Side chains at the interface of a minibinder and an EGF-like domain-containing protein

A loop tryptophan, with a phenylalanine and several histidines nearby, marked the binding site on the target, an EGF-like domain-containing protein from Astrocoeniina. All structures and outcomes described here were computed, and none was checked by experiment.

Target sequence: MTGLQFSVIRVIFILTQLSKVTTTNCGRESSIHGMMLRGHTFKTLEAKSLSECVQECNEDDKCQSLNLVPLKDICELNKRTKEARPEDFVTNKECLYVRRWKKRVPLGSIPELPAESCAEIKRSEGAAMRSGGFWIQSSVNSGKASLVNCDVGESNDIDECKSRSLHGCHSDAVCHNTVGSYKCTCKEGFFGNGKTSCSPVGCVGYKWFTEADRRRSFPANEIKCDRLKERSWYRFSEESGTKMATTCVPPYRCNTHAPSWLNGLHPEEHEGIVTRQVCFHWSNHCCHFTTIIRVRNCGSFYTYELGPINLCHIRYCGE

Starting binder sequence: NGPPLTFRVPKDSSDEEFKAEIRAFLTKNGISEEMIEKYLRENEIYEEGEYKKMRITIGEDDQ

Predicted starting complex, target first:
């Protein structure tokens, strides 16, 4: 072997080593960089290489896939594949994911590796699944796994979230398919149980401003102030205006010395709850001092989350 | 306690004129001179955008 032959062999060796880390979705033992399967780890161990983590997975009949964190030497063995639980296959830039290929025990074929349903087995095994007995242990029944007959020509796990007629989620909730059922969670900016109620935060149970002298057009004949006792959501009545004033209010309007106005646009309904600046007019400055509030468009009206300022000579003004 | 108030003036304003305006407002609201000087001492003037600012939270017992 001459110096040129050694150099060529080293380059080939390096390129071979680099090709071993290349991810393919068609390969038998391919890795997927930047992804992990969360929530299905049954064993965590130290592994200094991918081959060491793969070997640990191949030695355990329950192992379906693995997550490797190379920079921390962490090997996590999973009891599911990404095919069985696609909702749990997530981005993680520090991870590699590898599906077990060699001698993988099919999901539900042994009592130590029960499936949660026949539908999970179908997702996990795909075209390789055949009708027959499978070990099932649902999350609702935490007893021992039992042998259940599964039929490949029929789905035993209906995804209720794929049809509005199949799920009872509130229109303002998100449906999440679970094993043999579904779960409803209110959308951001809503509160409730997700099934019978999701109420928009700020749009129900608000307090009223009802005084006509709260209008920006009302010349002050006395000085009033807003001594609010607690942080709450407020709505202006038509007598007070229908919304918070939108431009600089002259002093001695709104029956106060330093009237308020919203410095910014009222939100559109789809924006949900937004943060806005309230200005107070004092000392020939339209915005001499400010506070931060939250605002919501409830469709036909606005509400404002307001709290006590503990000062007089200022007031929230409507238009 | 309520939400903080942010006082502001153009950033090229003098610090002493800014503090004097804050004092005038707090005095009008019945805040004692002792408390006003505490607020001005405990809160710093900072710049944000084109403004010079001071953030003050008025306690419910300070009026």
């Amino acid at each position: 072997m001459t110096g040129l032959q050694f150099s060529v062999i080293r380059v080939i060796f390096i390129l071979t080593q680099l090709s071993k880390v290349t991810t393919t979705n068609c390969g038998r033992e391919s890795s997927i960089h930047g992804m992990m399967l969360r929530g299905h780890t049954f064993k965590t161990l130290e592994a200094k290489s991918l081959s060491e983590c793969v070997q640990e997975c191949n030695e355990d009949d329950k192992c379906q896939s693995l997550n490797l964190v190379p920079l921390k030497d962490i090997c996590e063995l999973n009891k599911r594949t990404k095919e069985a639980r696609p909702e749990d296959f997530v981005t993680n830039k520090e991870c590699l994911y590898v599906r077990r290929w060699k001698k993988r025990v099919p999901l539900g074929s042994i009592p130590e590796l029960p499936a949660e349903s026949c539908a999970e087995i179908k997702r996990s095994e795909g075209a390789a699944m055949r009708s027959g007995g499978f070990w099932i242990q649902s999350s609702v029944n935490s007893g021992k796994a039992s042998l259940v007959n599964c039929d490949v020509g029929e789905s035993n796990d209906i995804d209720e979230c794929k049809s509005r007629s199949l799920h009872g989620c509130h229109s303002d909730a998100v449906c999440h398919n679970t094993v043999g059922s579904y779960k409803c969670t209110c959308k951001e900016g809503f509160f409730g149980n997700g099934k019978t109620s999701c109420s928009p935060v700020g749009c129900v149970g608000y307090k009223w401003f009802t005084e006509a002298d709260r209008r920006r057009s009302f010349p002050a004949n006395e000085i009033k102030c807003d001594r609010l006792k607690e942080r709450s959501w407020y709505r202006f009545s038509e007598e007070s205006g229908t919304k918070m004033a939108t431009t600089c209010v002259p002093p001695y309007r709104c029956n106060t010395h330093a009237p308020s106005w919203l410095n910014g646009l009222h939100p559109e309904e789809h924006e949900g709850i937004v943060t806005r600046q309230v200005c107070f007019h004092w000392s020939n400055h339209c915005c001499h001092f400010t506070t931060i509030i939250r605002v919501r468009n409830c469709g036909s009206f606005y509400t404002y989350e307001l709290g006590p300022i503990n000062l007089c000579h200022i007031r929230y003004c409507g238009e | 306690n309520g939400p903080p108030l942010t006082f502001r003036v153009p950033k090229d304003s003098s610090d002493e004129e800014f503090k004097a305006e804050i004092r005038a407002f707090l005095t009008k609201n019945g805040i004692s001179e002792e408390m006003i000087e505490k607020y001005l001492r405990e809160n710093e003037i900072y710049e944000e955008g084109e403004y010079k600012k001071m953030r003050i939270t008025i306690g419910e017992d300070d009026q």

Residues numbered up to 63 belong to the binder, and those above 200 to the target. At the start, the binder's first strand paired with the target strand around H288 and T290, while its first helix set F25 against W282, F289, L311 and I314. Each step edited the best design so far, called the parent sequence, and was compared with it.

1. I31->M + I58->H was expected to give a far weaker binder, so the parent sequence stayed. Both isoleucines lay in loops: I31 grazed L311, while I58 rested against it and made a backbone hydrogen bond to N310. The variant could not be placed reliably. A polar ring may have suited L311 poorly, though the methionine could also have contributed.

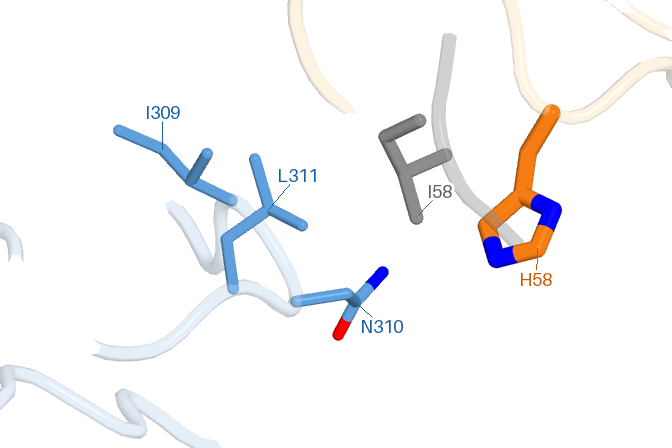
I58->H overlaid on the parent's pose near I309, N310 and L311, with the old side chain gray, the new one orange and target residues blue. Dashes in these pictures mark polar contacts in a single prediction; a bond that most other predictions lack is treated as absent in the text.

2. E21->Q + G59->P left the expected binding about the same and was not kept. On the first helix, Q21 lay against H288 as the glutamate had, and also reached S283. Loop position 59 lost its faint contact with N310. The negative charge at 21 therefore seemed dispensable, at least in this pairing.

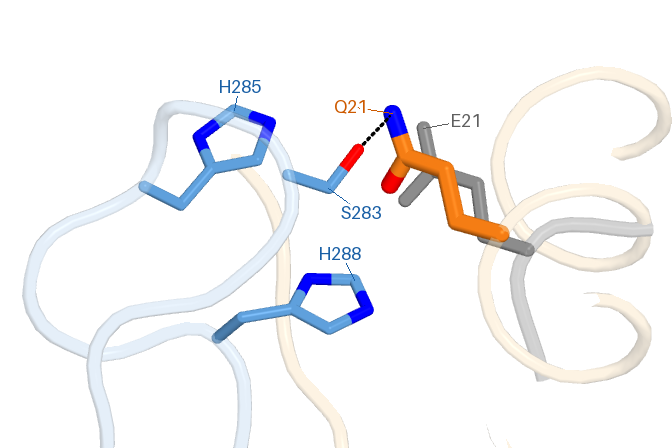
E21->Q beside target residues S283, H285 and H288.

3. With I58->L + E60->T, the design was expected to be a weaker binder and was set aside. In the parent's loop, I58 met N310 and L311, and E60 only brushed N310; the variant had no dependable placement. Leucine is as hydrophobic as isoleucine but branches farther from the backbone, so shape may have mattered, although neither edit was tested alone.

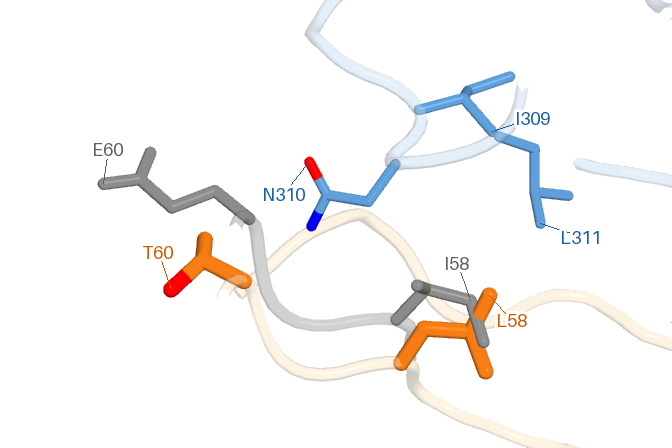
I58->L + E60->T near target residues I309, N310 and L311.

4. A far weaker binder was expected from T6->D + I58->L, which was dropped. T6 had joined the first strand to T290 through backbone hydrogen bonding, and no trustworthy complex emerged after the edits. Threonine favors an extended strand much more than aspartate does, so the pairing may have suffered, in addition to any cost of L58.

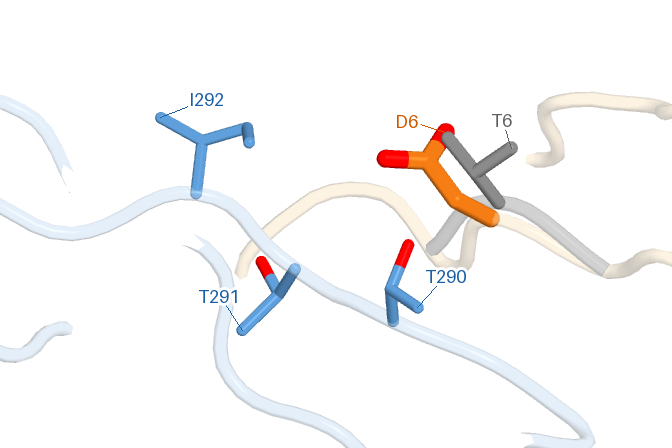
T6->D overlaid on the parent's pose beside target residues T290, T291 and I292.

5. P3->A + L5->A + F25->L was also expected to be a far weaker binder and was discarded. Loop residue P3 had touched I309, strand residue L5 had covered F289 and I309, and F25 had occupied the patch around W282. The variant's position was uncertain. Shrinking all three side chains probably left too little nonpolar surface to bury.

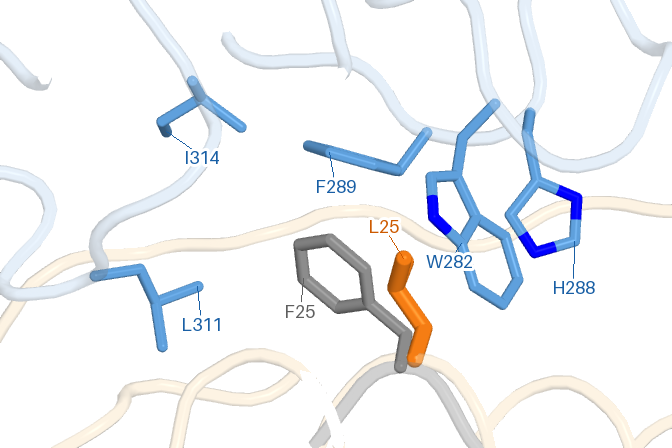
F25->L overlaid on the parent's pose among target residues W282, H288, F289, L311 and I314.

6. R8->Q + K28->L was expected to be a stronger binder and became the parent sequence. On the strand, Q8 preserved the arginine's hydrogen bonds to the backbones of C287 and H288. On the helix, K28 had lain against H257 and H313, whereas L28 lay against W282 and H313. Leucine on an indole ring, or less positive charge near the histidines, could explain the gain, but the edits were not separated.

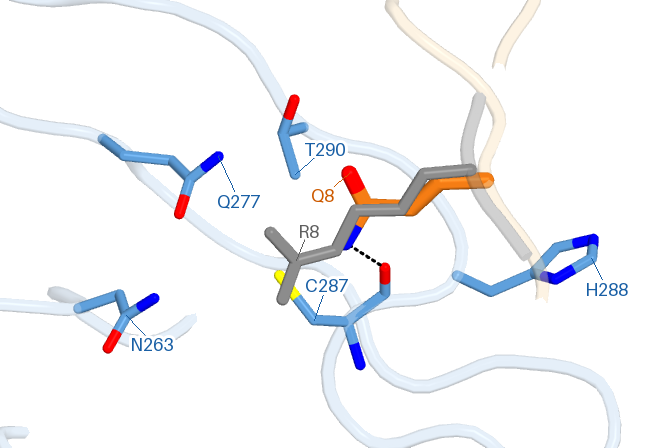
R8->Q with target residues N263, Q277, C287, H288 and T290.

7. Q8->R + I58->L produced what was expected to be a far weaker binder, and the parent sequence held. R8 resumed its earlier contacts with C287 and H288. L58 still touched L311 but lost the packing and backbone hydrogen bond at N310. That loss offered a plausible cost for leucine here, though restoring arginine may also have undone part of the previous gain.

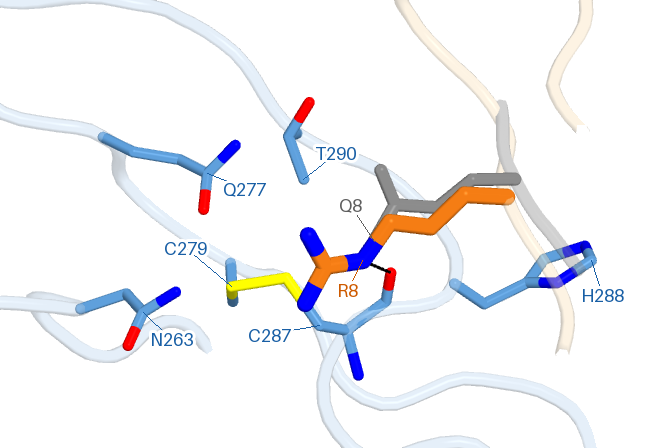
Q8->R with target residues N263, Q277, C279, C287, H288 and T290.

8. F7->Q + I58->L was expected to make a far weaker binder and was not retained. Strand residue F7 had rested on F289, and the variant found no reliable binding mode. A polar amide was probably a poor substitute for an aromatic ring there. However, every variant carrying L58 had fallen behind, so the cost of Q7 itself remained unknown.

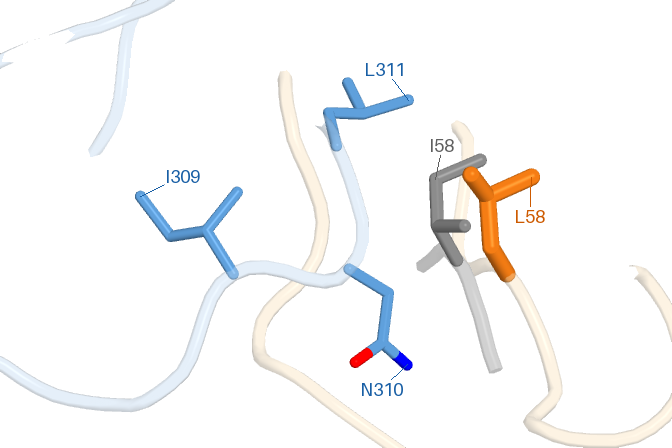
I58->L next to target residues I309, N310 and L311.

9. For T6->Y + Q8->W + E21->Y, the expectation was a far weaker binder, and the edits were dropped. T6 and Q8 had paired with the target's backbone at T290 and H288, and E21 had leaned on H288. Three large rings may have crowded this narrow seam, but the modelled complex was too uncertain to show it.

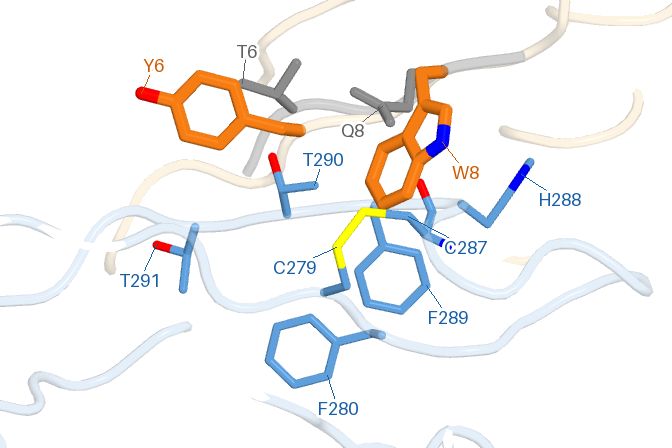
Q8->W + T6->Y overlaid on the parent's pose near target residues C279, F280 and C287 through T291.

10. P3->G + V9->F + N29->S was expected to be a far stronger binder and became the parent sequence. P3 had touched G307, whereas G3 formed a backbone-to-backbone hydrogen bond with P308. On the strand, F9 settled against H285 and H288, which valine had hardly reached. On the helix, S29 kept the asparagine's contact with L311 and its hydrogen bond to the C312 backbone. Elsewhere, N1 gained hydrogen bonds to the K229 backbone and N310, and P10 met H285, while I58 left L311 and Q63 left R227. Glycine's flexibility and phenylalanine's reach may both have helped, but the credit belonged to the set.

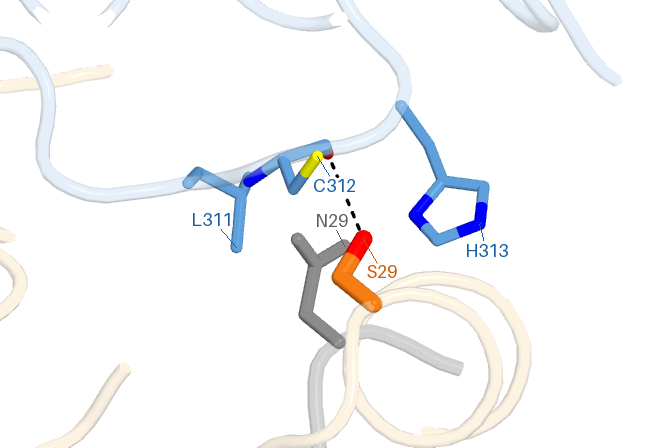
N29->S beside target residues L311, C312 and H313.

11. P10->A + L28->H was expected to be neither a stronger nor a weaker binder, and was not adopted. A10 gave up the strand's proline contact with H285. H28 kept the leucine's neighbors, H257, W282 and H313, and added hydrogen bonds to H257 and H313. Either both edits mattered little or their effects cancelled.

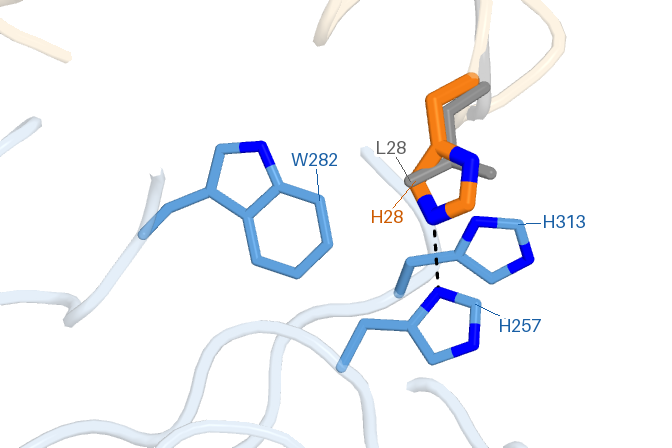
L28->H among target residues H257, W282 and H313.

12. A far weaker binder was expected from N1->I + F25->V + S29->L, so the parent sequence remained. I1 lost the terminal hydrogen bonds to K229 and N310. F25 had spanned A258, W282, F289, L311, H313 and I314, but V25 reached only W282. L29 made nonpolar contacts without the bond to C312, and F9 and P10 came away from H285. The larger residue at 29 apparently could not make up for the missing ring and polar anchors.

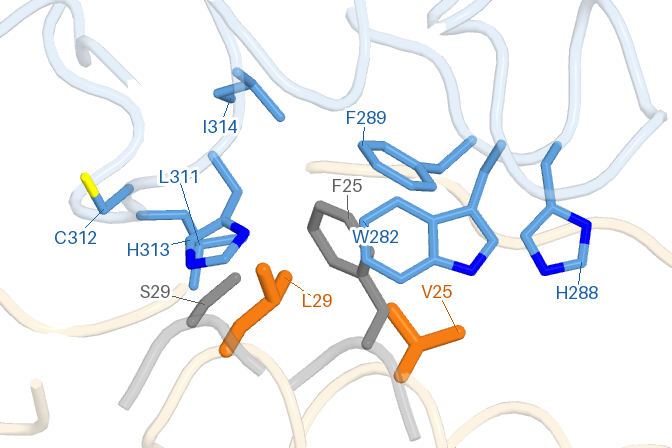
F25->V + S29->L with target residues W282, H288, F289 and L311 through I314.

13. L5->F + I31->Y was expected to be a far weaker binder and was rejected. F5 kept F280 and F289 but exchanged I309 for T291, L311 and I314. Y31 traded packing against L311 for a hydrogen bond to the N310 backbone. Meanwhile N1 lost its hydrogen bonds and L26 left L311, suggesting that the added bulk displaced useful neighbors.

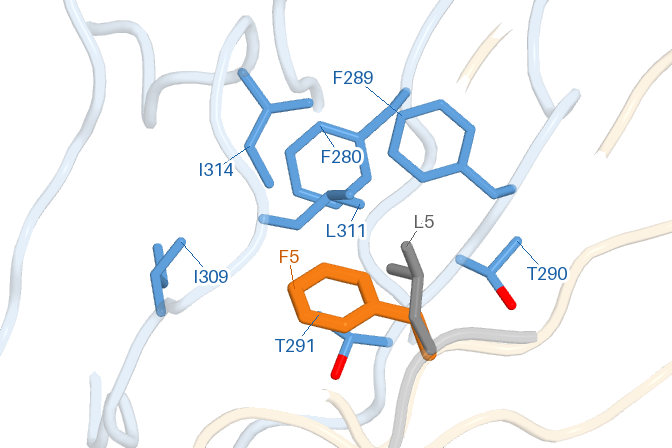
L5->F among target residues F280, F289, T290, T291, I309, L311 and I314.

14. With L5->S + F7->T + I31->L, the design was expected to be a far weaker binder and went no further. It sat differently on the target: S5 touched W282 instead of F280, F289 and I309, T7 had no lasting partner, and L31 met N310 as well as L311. Small polar side chains probably removed the hydrophobic face that had positioned the strand over F289.

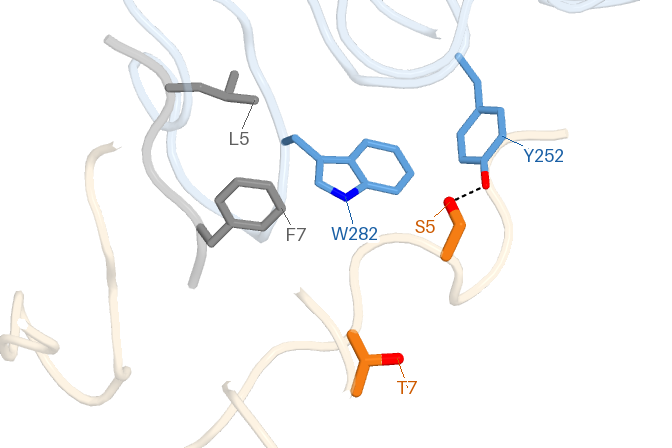
L5->S + F7->T near target residues Y252 and W282, with the parent overlaid on the variant's pose.

15. Q8->Y + F9->H + F25->W was expected to yield a far weaker binder and was left behind. Y8 kept the backbone pairing with H288 and bonded to T290, but released C287. H9 did not hold the phenylalanine's contacts with H285 and H288. W25 retained W282, F289 and H313 yet lost A258, L311 and I314, so the larger ring seemed to fit the patch less closely.

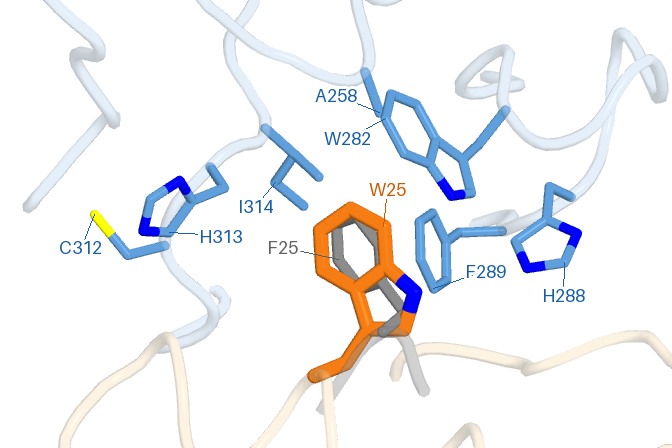
F25->W with target residues A258, W282, H288, F289, C312, H313 and I314.

16. P4->Y + G59->H + Q63->E, all in loops, was expected to be a weaker binder and was not kept. Y4 preserved the backbone hydrogen bond to T291, and H59, like glycine, only skimmed N310. E63 lost the glutamine's contacts with N310, L311 and the C312 backbone, and N1 lost its bond to N310. A carboxylate cannot donate a hydrogen bond as an amide can, which may explain part of the decline.

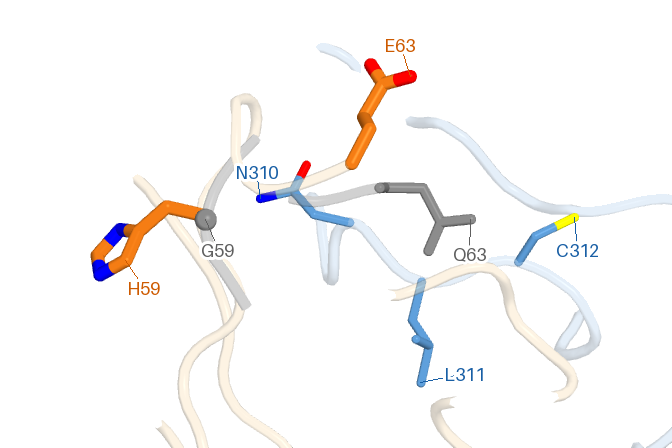
Q63->E + G59->H near target residues N310, L311 and C312.

17. Q8->L + F25->Y + E60->R was expected to be a far weaker binder, leaving the parent sequence in place. Q8 had bonded to C287, F25 had filled the patch around W282, and E60 had hardly met N310. No reliable complex was obtained to explain the result. Losing the amide at 8 or burying a hydroxyl at 25 could have been costly.

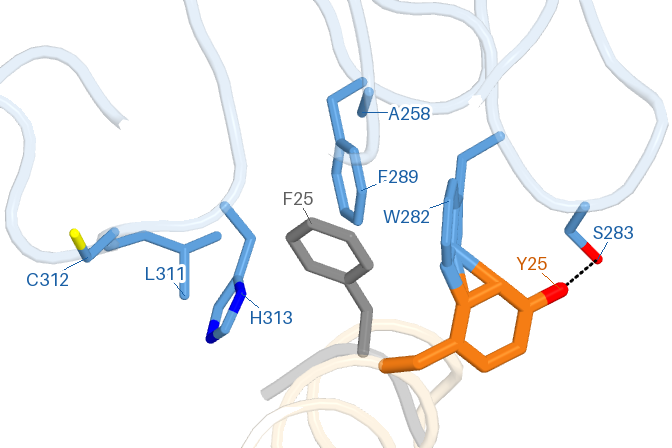
F25->Y with target residues A258, W282, S283, F289, L311, C312 and H313.

The best design overall came from step 10. It carried P3->G + R8->Q + V9->F + K28->L + N29->S and was expected to be a far stronger binder than the start, with a confidently modelled interface.

Final binder sequence: NGGPLTFQFPKDSSDEEFKAEIRAFLTLSGISEEMIEKYLRENEIYEEGEYKKMRITIGEDDQ

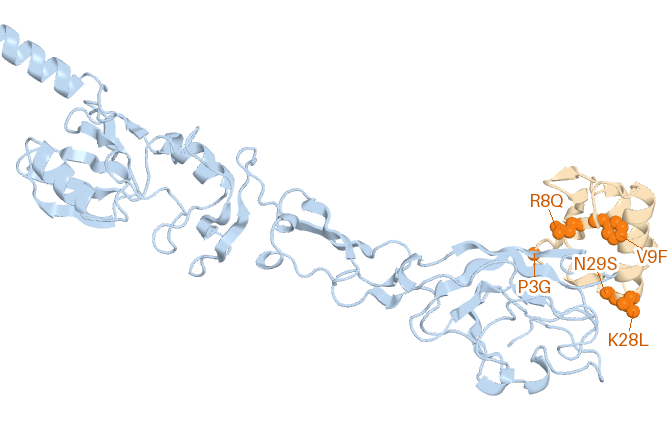
The whole final complex, with the target pale blue, the binder pale orange and side chains that differ from the start as orange spheres.

For this target, the predictions favored a binder strand paired with H288 and T290, using threonine at 6 and glutamine at 8. Hydrophobic L5 and F7 covered F289, and F9 reached H285 and H288. On the helix, they favored phenylalanine at 25 against W282 and its neighbors, leucine or perhaps histidine at 28, and a small polar residue at 29 to bond with the C312 backbone. Around the edge, N1, a flexible G3, I31, I58 and Q63 engaged the target loop from P308 to C312.

The predictions disfavored variants that shrank 5 or made 7 polar, enlarged 5 and 31, put aromatic rings at 8, or replaced F25 or I58, even with close relatives. Because every step combined edits, these preferences were firmer for the combinations than for any single position.